# A minibinder against a TusA family sulfurtransferase

An aspartate stands on a helix of the target, beside a β-strand whose backbone is open to pairing with a binder. The target is a sulfurtransferase TusA family protein from Nitrospirota, possibly a single domain of it, and the binder has 88 residues. The structures here are computed, and every change in binding is a prediction, not a measurement.

Target sequence: MGNDMKVDKTLDIKGLSAQRLKEVTQEILNMMAKGQILRVIADNAETDMAISMVCEHLGCRLLSMEQDGGVVCLTIMK

Starting binder: SKKYKAYIDLILSPSLSLKEIVAIYRQVRDLVSKRSPDFRIRLNLEEAPYLGGPAYIRVYAPNLAEAIEYLKAIKKLGLKGVEIKINQ

Predicted structure:
Amino acid sequence: MGNDMKVDKTLDIKGLSAQRLKEVTQEILNMMAKGQILRVIADNAETDMAISMVCEHLGCRLLSMEQDGGVVCLTIMK
Amino acid sequence: SKKYKAYIDLILSPSLSLKEIVAIYRQVRDLVSKRSPDFRIRLNLEEAPYLGGPAYIRVYAPNLAEAIEYLKAIKKLGLKGVEIKINQ
Repeated sequence: MGNDMKVDKTLDIKGLSAQRLKEVTQEILNMMAKGQILRVIADNAETDMAISMVCEHLGCRLLSMEQDGGVVCLTIMK
Repeated sequence: SKKYKAYIDLILSPSLSLKEIVAIYRQVRDLVSKRSPDFRIRLNLEEAPYLGGPAYIRVYAPNLAEAIEYLKAIKKLGLKGVEIKINQ
């Protein structure tokens, strides 16, 4: 069975530093309702660590993370 | 028609913390990226205890032979809390 969850917001933050993508992602998550799904698209190798820190800080759930070459895609539930 | 015809699933123990899972994911990603610049890897937590399925890391391979090479390399990492399965 595929696991295609509906995504409530998509955040494309390619080109941002690890610190900057943490800040932007946190801002977006703070505006989202509990249970909503955020998709983050980035191209920074440190995205996985940066976003896991944001999830721990905010109590959000990291649902998935995928990398295809240089592109990183994460799915987070608020 | 699909680019990847095989994959490896690293089944993650429920006892692993998010930090440990991300650390494992990063080690596997770094290993695979050195072997293939056209790599694809996925960490799936959405089917973890809350949804009744195990958390896993999936490493995609173009064929079974490449999946076996990834398996050999990953086993050398000595990861704890990981059960490795190979699929087509």

That aspartate is the target's Asp48, and at the start it faces Tyr25, Arg26 and Arg29 on the binder's first helix. The binder's second strand and flanking residues run along the target from Leu63 to Gly69, joined by backbone hydrogen bonds. Each round edits the reference, meaning the best design so far, and is compared with it.

## Round 1: R29L/F39Y/R40M

Binder Arg29 forms a salt bridge with target Asp48 and hydrogen-bonds to the backbone of Ala45. Phe39, in a binder loop, rests on target Gln67 and Gly69, while strand residue Arg40 pairs with target Glu66 and lies against Asp68.

The variant is predicted to associate with the target far less readily than the reference. No reliable bound structure emerges, so its contacts are unknown. Removing positive charge from an acidic surface is a plausible cause.

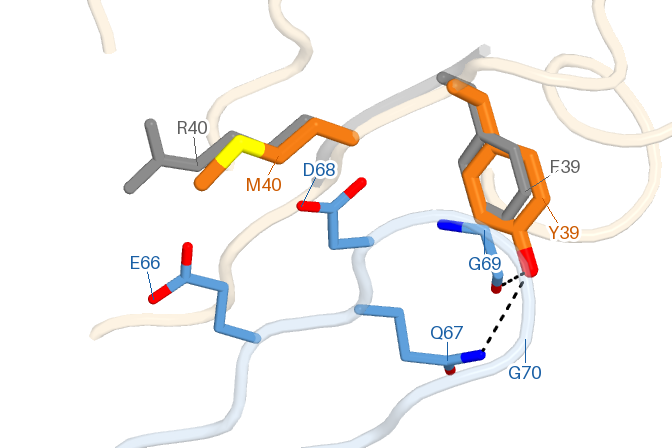
Binder edits F39Y/R40M near target Glu66 to Gly70, with old side chains gray, new ones orange and target residues blue. These views use one predicted model apiece and draw its polar contacts as dashes; some don't hold up in repeat predictions, and the text doesn't count them.

## Round 2: R26K/L43F

Binder Arg26 bridges target Glu46 and Asp48 and leans on Met49. Leu43, on the binder strand, meets target Met65 through both backbone and side chain.

After these edits, predicted affinity is much lower, and again the model cannot place the binder with confidence. Lysine keeps the charge, so the bulkier ring at 43 is a suspect, though neither edit is isolated.

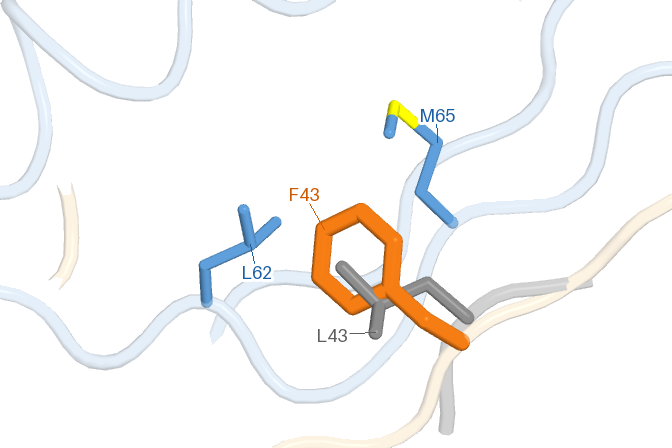
Binder edit L43F beside target Leu62 and Met65.

## Round 3: F39R/R40H

These edits replace the binder's Phe39 ring on target Gln67 and Gly69, and its Arg40 salt bridge to Glu66.

This binder should bind less avidly than the reference. Arg39 only grazes the target and lacks the backbone bond to Gly69, and His40 offers Glu66 a hydrogen bond in place of the salt bridge. A looser loop may outweigh the new bond from binder Tyr4 to target Asp68.

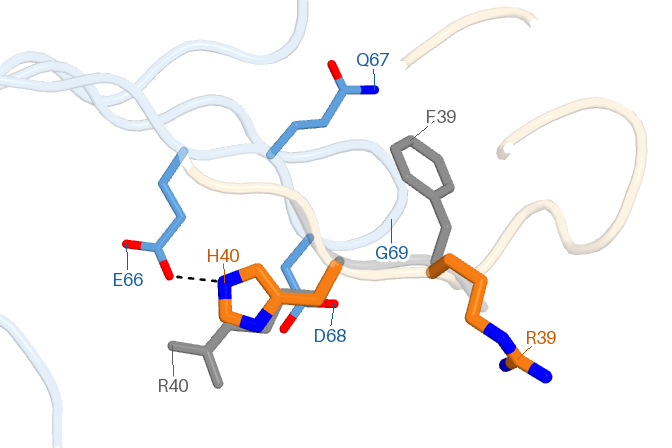
Binder edits F39R/R40H near target Glu66, Gln67, Asp68 and Gly69.

## Round 4: K19R/P49E

Lys19, on the binder's first helix, hardly reaches target Glu56. Pro49, on its second helix, has no lasting contact.

Introducing K19R/P49E raises predicted affinity, and both edits are carried forward. Arg19 forms a salt bridge with target Glu56, Glu49 forms one with target Arg61, and binder Tyr50 settles on target Leu63 and Met77. The gain could come from charge pairing or from the added packing.

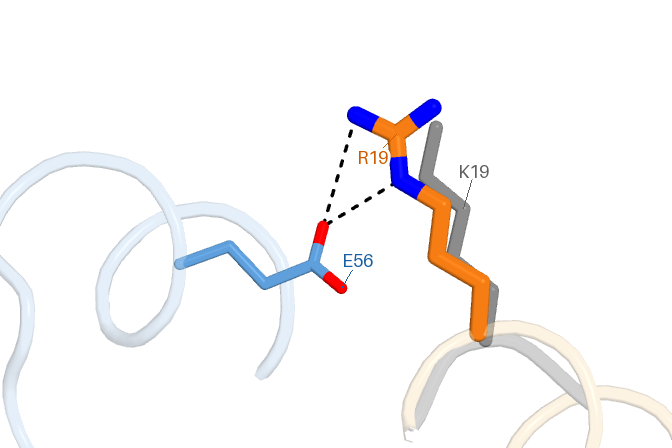
Binder edit K19R beside target Glu56.

## Round 5: P37H/F39K

Binder loop residue Pro37 brushes target Gly69, and Phe39 covers Gln67 and Gly69.

The variant is expected to associate less readily than the reference. His37 makes no stable contact. Lys39 keeps the backbone bond and touches Gln67 but no longer packs on Gly69, suggesting that a flexible chain covers this spot less well than a broad ring.

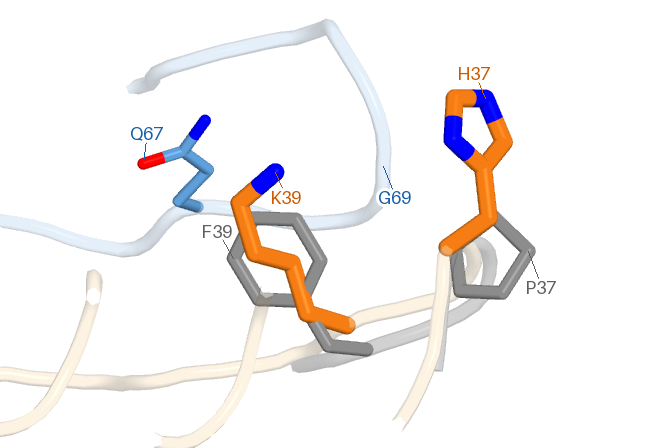
Binder edits P37H/F39K near target Gln67 and Gly69.

## Round 6: D38I/F39W

Binder Asp38 is in marginal contact with target Asp68, next to Phe39 on Gln67 and Gly69.

After these edits, modelled affinity is about the same, so the reference stays. Ile38 has no steady partner, while Trp39 preserves the packing and backbone bond of phenylalanine. A large aromatic appears to fit here.

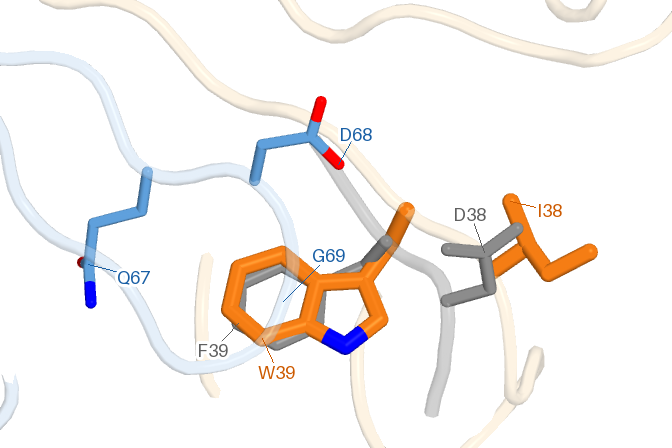
Binder edits D38I/F39W near target Gln67, Asp68 and Gly69.

## Round 7: R29K

Binder Arg29 reaches target Asp48 and the backbone of Ala45.

The binder with R29K should bind more avidly, and it becomes the reference. Lys29 keeps the Asp48 salt bridge, lacks the Ala45 bond in this model, and both packs on and hydrogen-bonds to target Gln67. The credit belongs to this lone edit, probably because the compact amine can serve the target's helix and strand together.

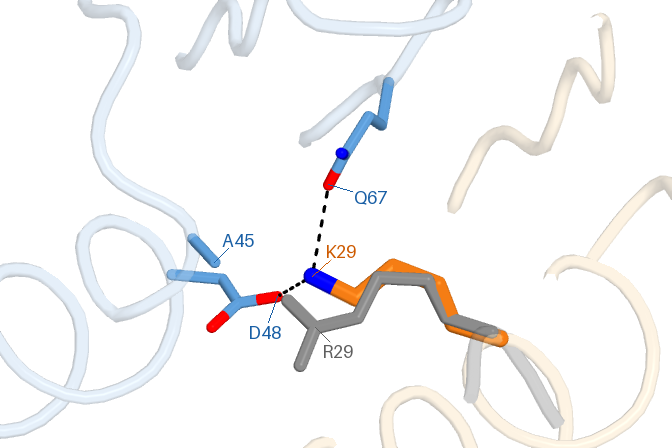
Binder edit R29K among target Ala45, Asp48 and Gln67.

## Round 8: Y25Q/L43F

Binder Tyr25 lies on target Asp48 and Met65, and Leu43 also packs on Met65.

Introducing this pair sharply lowers predicted affinity. Gln25 scarcely meets Met65. Phe43 keeps the backbone bond and reaches target Leu62, but binder Arg40, Leu45 and Glu49 each lose packing. Thinner cover over Met65 and crowding along the strand may both contribute.

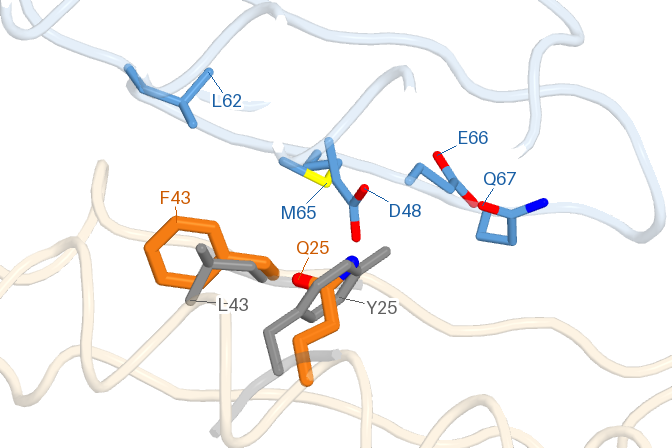
Binder edits Y25Q/L43F near target Asp48, Leu62 and Met65 to Gln67.

## Round 9: P37Y/E46N

Binder Pro37 skims target Gly69. Glu46, on the binder's second helix, touches target Met5 and shares a backbone bond with Leu63.

The variant is predicted to associate about as readily as the reference and is not kept. Tyr37 stays peripheral, and Asn46 leaves Met5 but retains the backbone bond, which seems to matter more than the side chain.

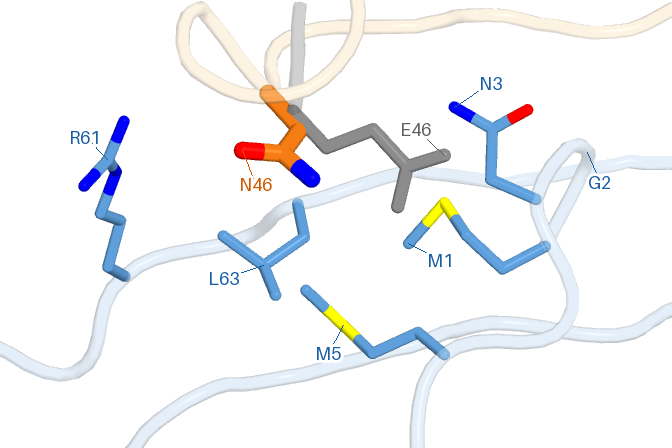
Binder edit E46N near target Met5, Arg61 and Leu63.

## Round 10: K29S/F39H

Binder Lys29 links target Asp48 and Gln67, while Phe39 packs on Gln67 and bonds to the Gly69 backbone.

After these edits, computed affinity is far lower. His39 keeps those contacts and Ser29 still hydrogen-bonds to Gln67, but the Asp48 salt bridge is gone. That loss is the likeliest cause, although the smaller, more polar ring may add to it.

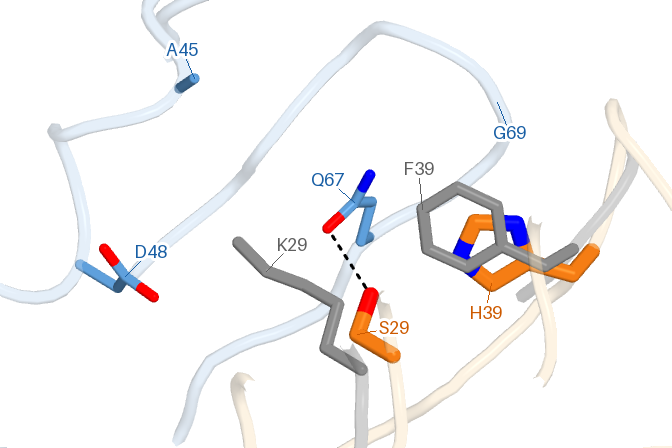
Binder edits K29S/F39H near target Ala45, Asp48, Gln67 and Gly69.

## Round 11: N44D/P62R

Asn44, on the binder strand, lightly touches target Leu63 and Ser64. Pro62, in a binder loop, has no regular target contact.

This binder should bind more avidly than the reference, and both edits are carried forward. Asp44 remains marginal and Arg62 finds no partner, so the contacts do not explain the gain.

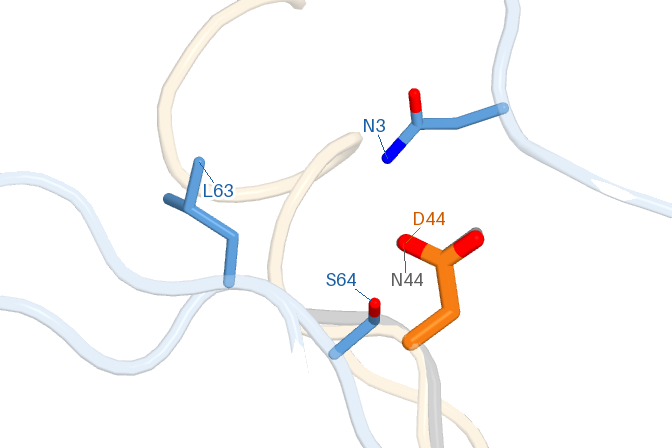
Binder edit N44D near target Asn3, Leu63 and Ser64.

## Round 12: P37T/R42Y/E46F

In the binder, Pro37 grazes target Gly69, strand residue Arg42 forms a salt bridge with Glu66, and Glu46 meets Met5 and the Leu63 backbone.

Introducing these edits leaves predicted affinity about level, and the reference stands. Thr37 is out of contact, Tyr42 lies on target Ser64 and Glu66, and Phe46 adds packing on Leu63. The extra packing may offset the lost salt bridge.

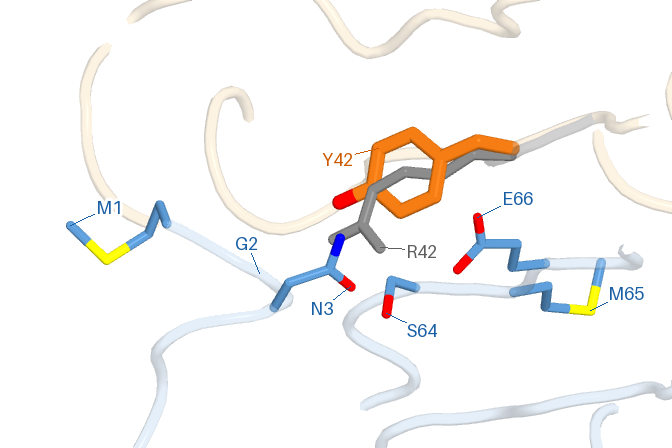
Binder edit R42Y near target Ser64, Met65 and Glu66.

## Round 13: R26Y/K29V

Binder Arg26 pairs with target Glu46 and Asp48, and Lys29 engages Ala45, Asp48 and Gln67.

The variant is predicted to associate far less readily than the reference. Tyr26 packs on target Asp48 and Met49 and bonds to the Met49 backbone, while Val29 only just reaches Gln67. Asp48 is left without a positive partner, a loss that packing apparently cannot repay.

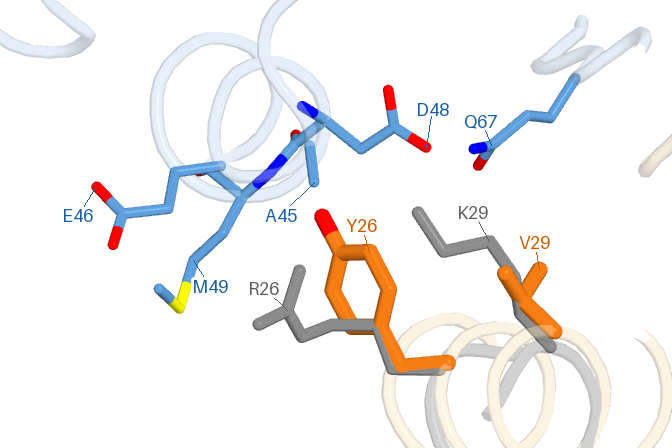
Binder edits R26Y/K29V near target Ala45, Glu46, Asp48, Met49 and Gln67.

## Round 14: R26K/R40A/E49A

Each old binder residue makes salt bridges: Arg26 with target Glu46 and Asp48, Arg40 with Glu66, and Glu49 with Arg61.

After these edits, predicted affinity is about the same, and none is kept. Those bridges all disappear, leaving Lys26 against target Met49, Ala40 against Asp68 and Ala49 against Arg61. They seem dispensable, perhaps because binder Lys29 and Arg42 still serve Asp48 and Glu66. The tolerance of R26K also strengthens the suspicion of L43F in round 2.

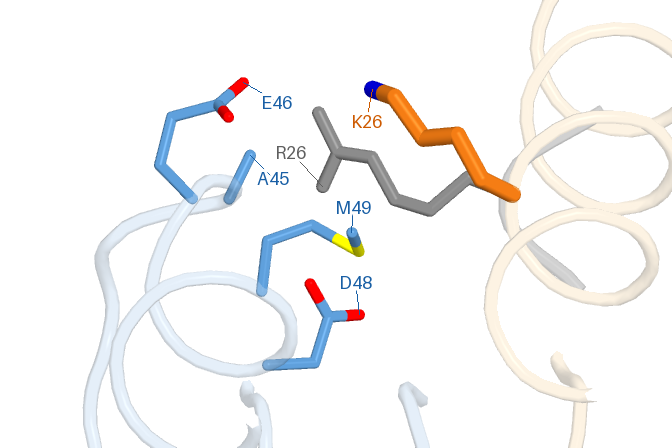
Binder edit R26K near target Ala45, Glu46, Asp48 and Met49.

## Round 15: Y25W/R42K/L43S

Binder Tyr25 covers target Asp48 and Met65, Arg42 pairs with Glu66, and Leu43 lies on Met65.

This binder should bind about as avidly as the reference, which is retained. Trp25 hydrogen-bonds to Asp48 and extends to Glu66, while Lys42 touches Glu66 without a salt bridge. Ser43 keeps the strand pairing and adds a bond to the Met65 backbone. A small residue seems acceptable at 43, at least beside a larger ring at 25.

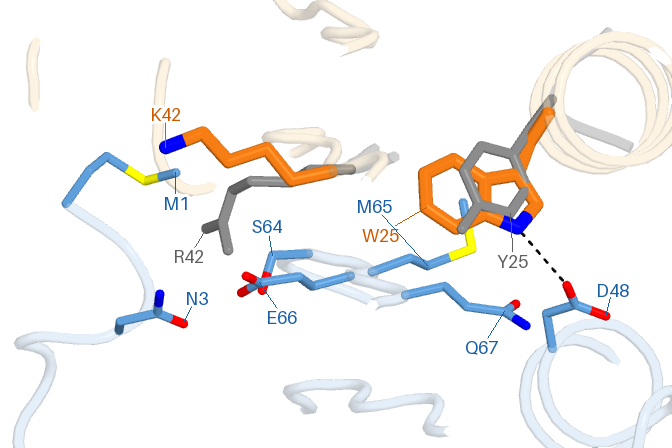
Binder edits Y25W/R42K near target Asp48 and Ser64 to Gln67.

## Round 16: K29R/F39R

Binder Lys29 bonds to target Ala45, Asp48 and Gln67, and Phe39 holds Gln67 and the Gly69 backbone.

Introducing these arginines greatly lowers predicted affinity. Arg29 keeps the Asp48 salt bridge but loses the hydrogen bond to Gln67, and Arg39 slips almost out of contact. Both changes agree with rounds 3 and 7, suggesting that charge alone is not enough.

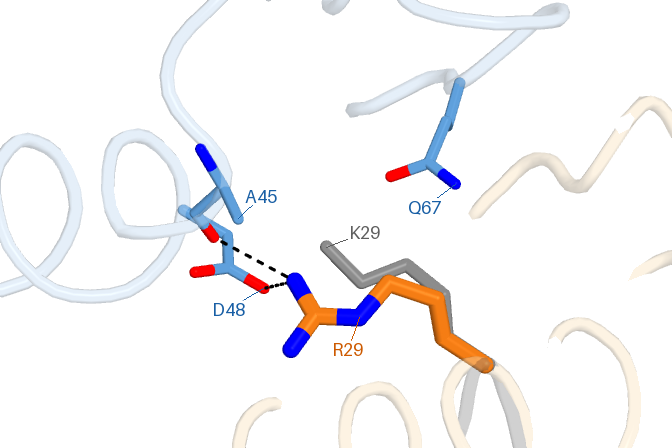
Binder edit K29R among target Ala45, Asp48 and Gln67.

## Round 17: P14K/D38R/A48K

Binder Pro14, in a loop, and Ala48, on the second helix, make no lasting target contact. Binder Asp38 sits at the fringe of target Asp68.

The variant is predicted to associate more readily and becomes the reference. None of the new side chains holds a steady contact. Added positive charge may attract this largely acidic face, or D38R may relieve repulsion from Asp68, although D38I brought no evident gain in round 6.

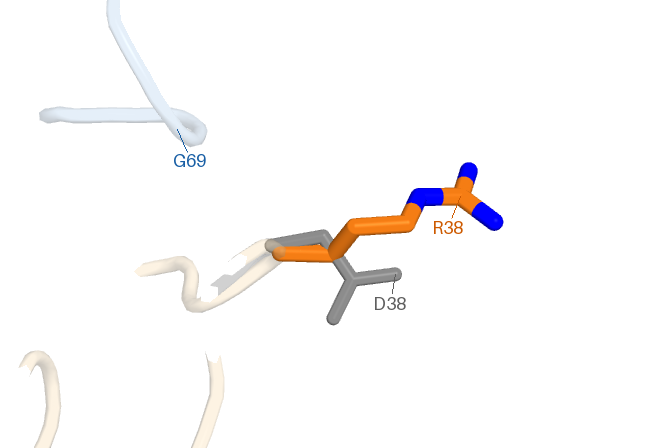
Binder edit D38R near target Gly69.

## Round 18: F39N/L43Y

Binder Phe39 rests on target Gln67 and Gly69, and Leu43 on Met65.

After these edits, modelled affinity is lower. Asn39 trades packing for a hydrogen bond to Gln67, while binder Lys29 loses its own bond to that residue. Tyr43 spreads over target Leu62, Ser64 and Met65, but binder Leu45 and Glu49 lose packing, as in round 8. A ring at 43 may displace its neighbors.

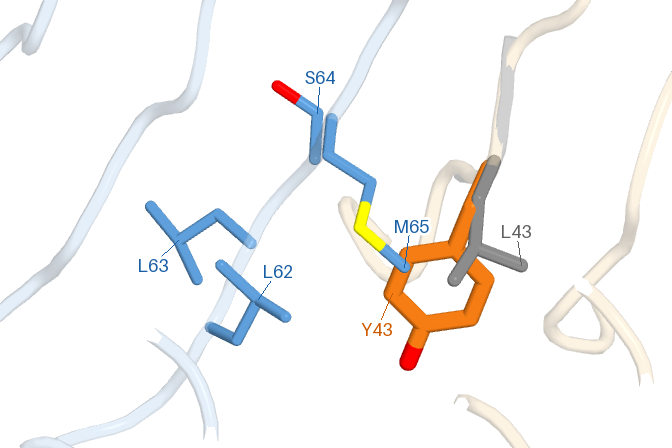
Binder edit L43Y beside target Leu62 to Met65.

## Round 19: R42Q

Binder Arg42 packs on target Glu66 and forms a salt bridge with it.

The binder with R42Q should bind less avidly than the reference. Gln42 keeps the packing but loses the bridge, the probable cause. Tyrosine and lysine also lost it without an overall penalty, but their broader surface, retained charge or accompanying edits may have compensated.

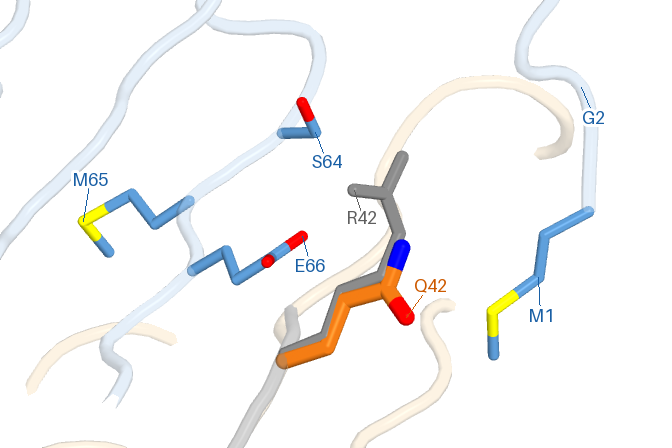
Binder edit R42Q near target Ser64, Met65 and Glu66.

## The final design and what the predictions favor

The best design is that of round 17, carrying P14K/K19R/R29K/D38R/N44D/A48K/P49E/P62R. It is predicted to bind far better than the start, with a confidently modelled interface.

Final binder: SKKYKAYIDLILSKSLSLREIVAIYRQVKDLVSKRSPRFRIRLDLEEKEYLGGPAYIRVYARNLAEAIEYLKAIKKLGLKGVEIKINQ

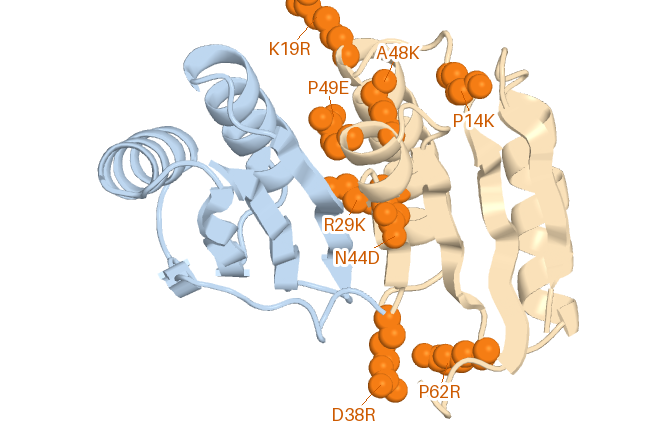
The whole final complex, with the target pale blue, the binder pale orange and side chains that differ from the start as orange spheres.

The predictions favor a binder that keeps backbone pairing from positions 39, 41, 43 and 46 (with 45) to target Gly69, Gln67, Met65 and Leu63. Above that strand, they favor lysine at binder 29, joining target Asp48 to Gln67, and an aromatic at 25 over Met65. Binder 39 does best with phenylalanine or tryptophan, 42 with arginine facing target Glu66, and 43 with leucine or possibly something smaller. Binder Leu45 and Tyr50 cover the hydrophobic patch around target Leu63.

Binder positions 37 and 46 appear permissive, as do the salt bridges from 26, 40 and 49, and extra positive charge around the rim may help. The predictions argue against an uncharged residue at 29, a polar or charged one at 39, a ring at 43, and glutamine at 25 or 42. Only the preference for lysine over arginine at 29 and for arginine over glutamine at 42 rests on single edits; the rest is inferred from combinations.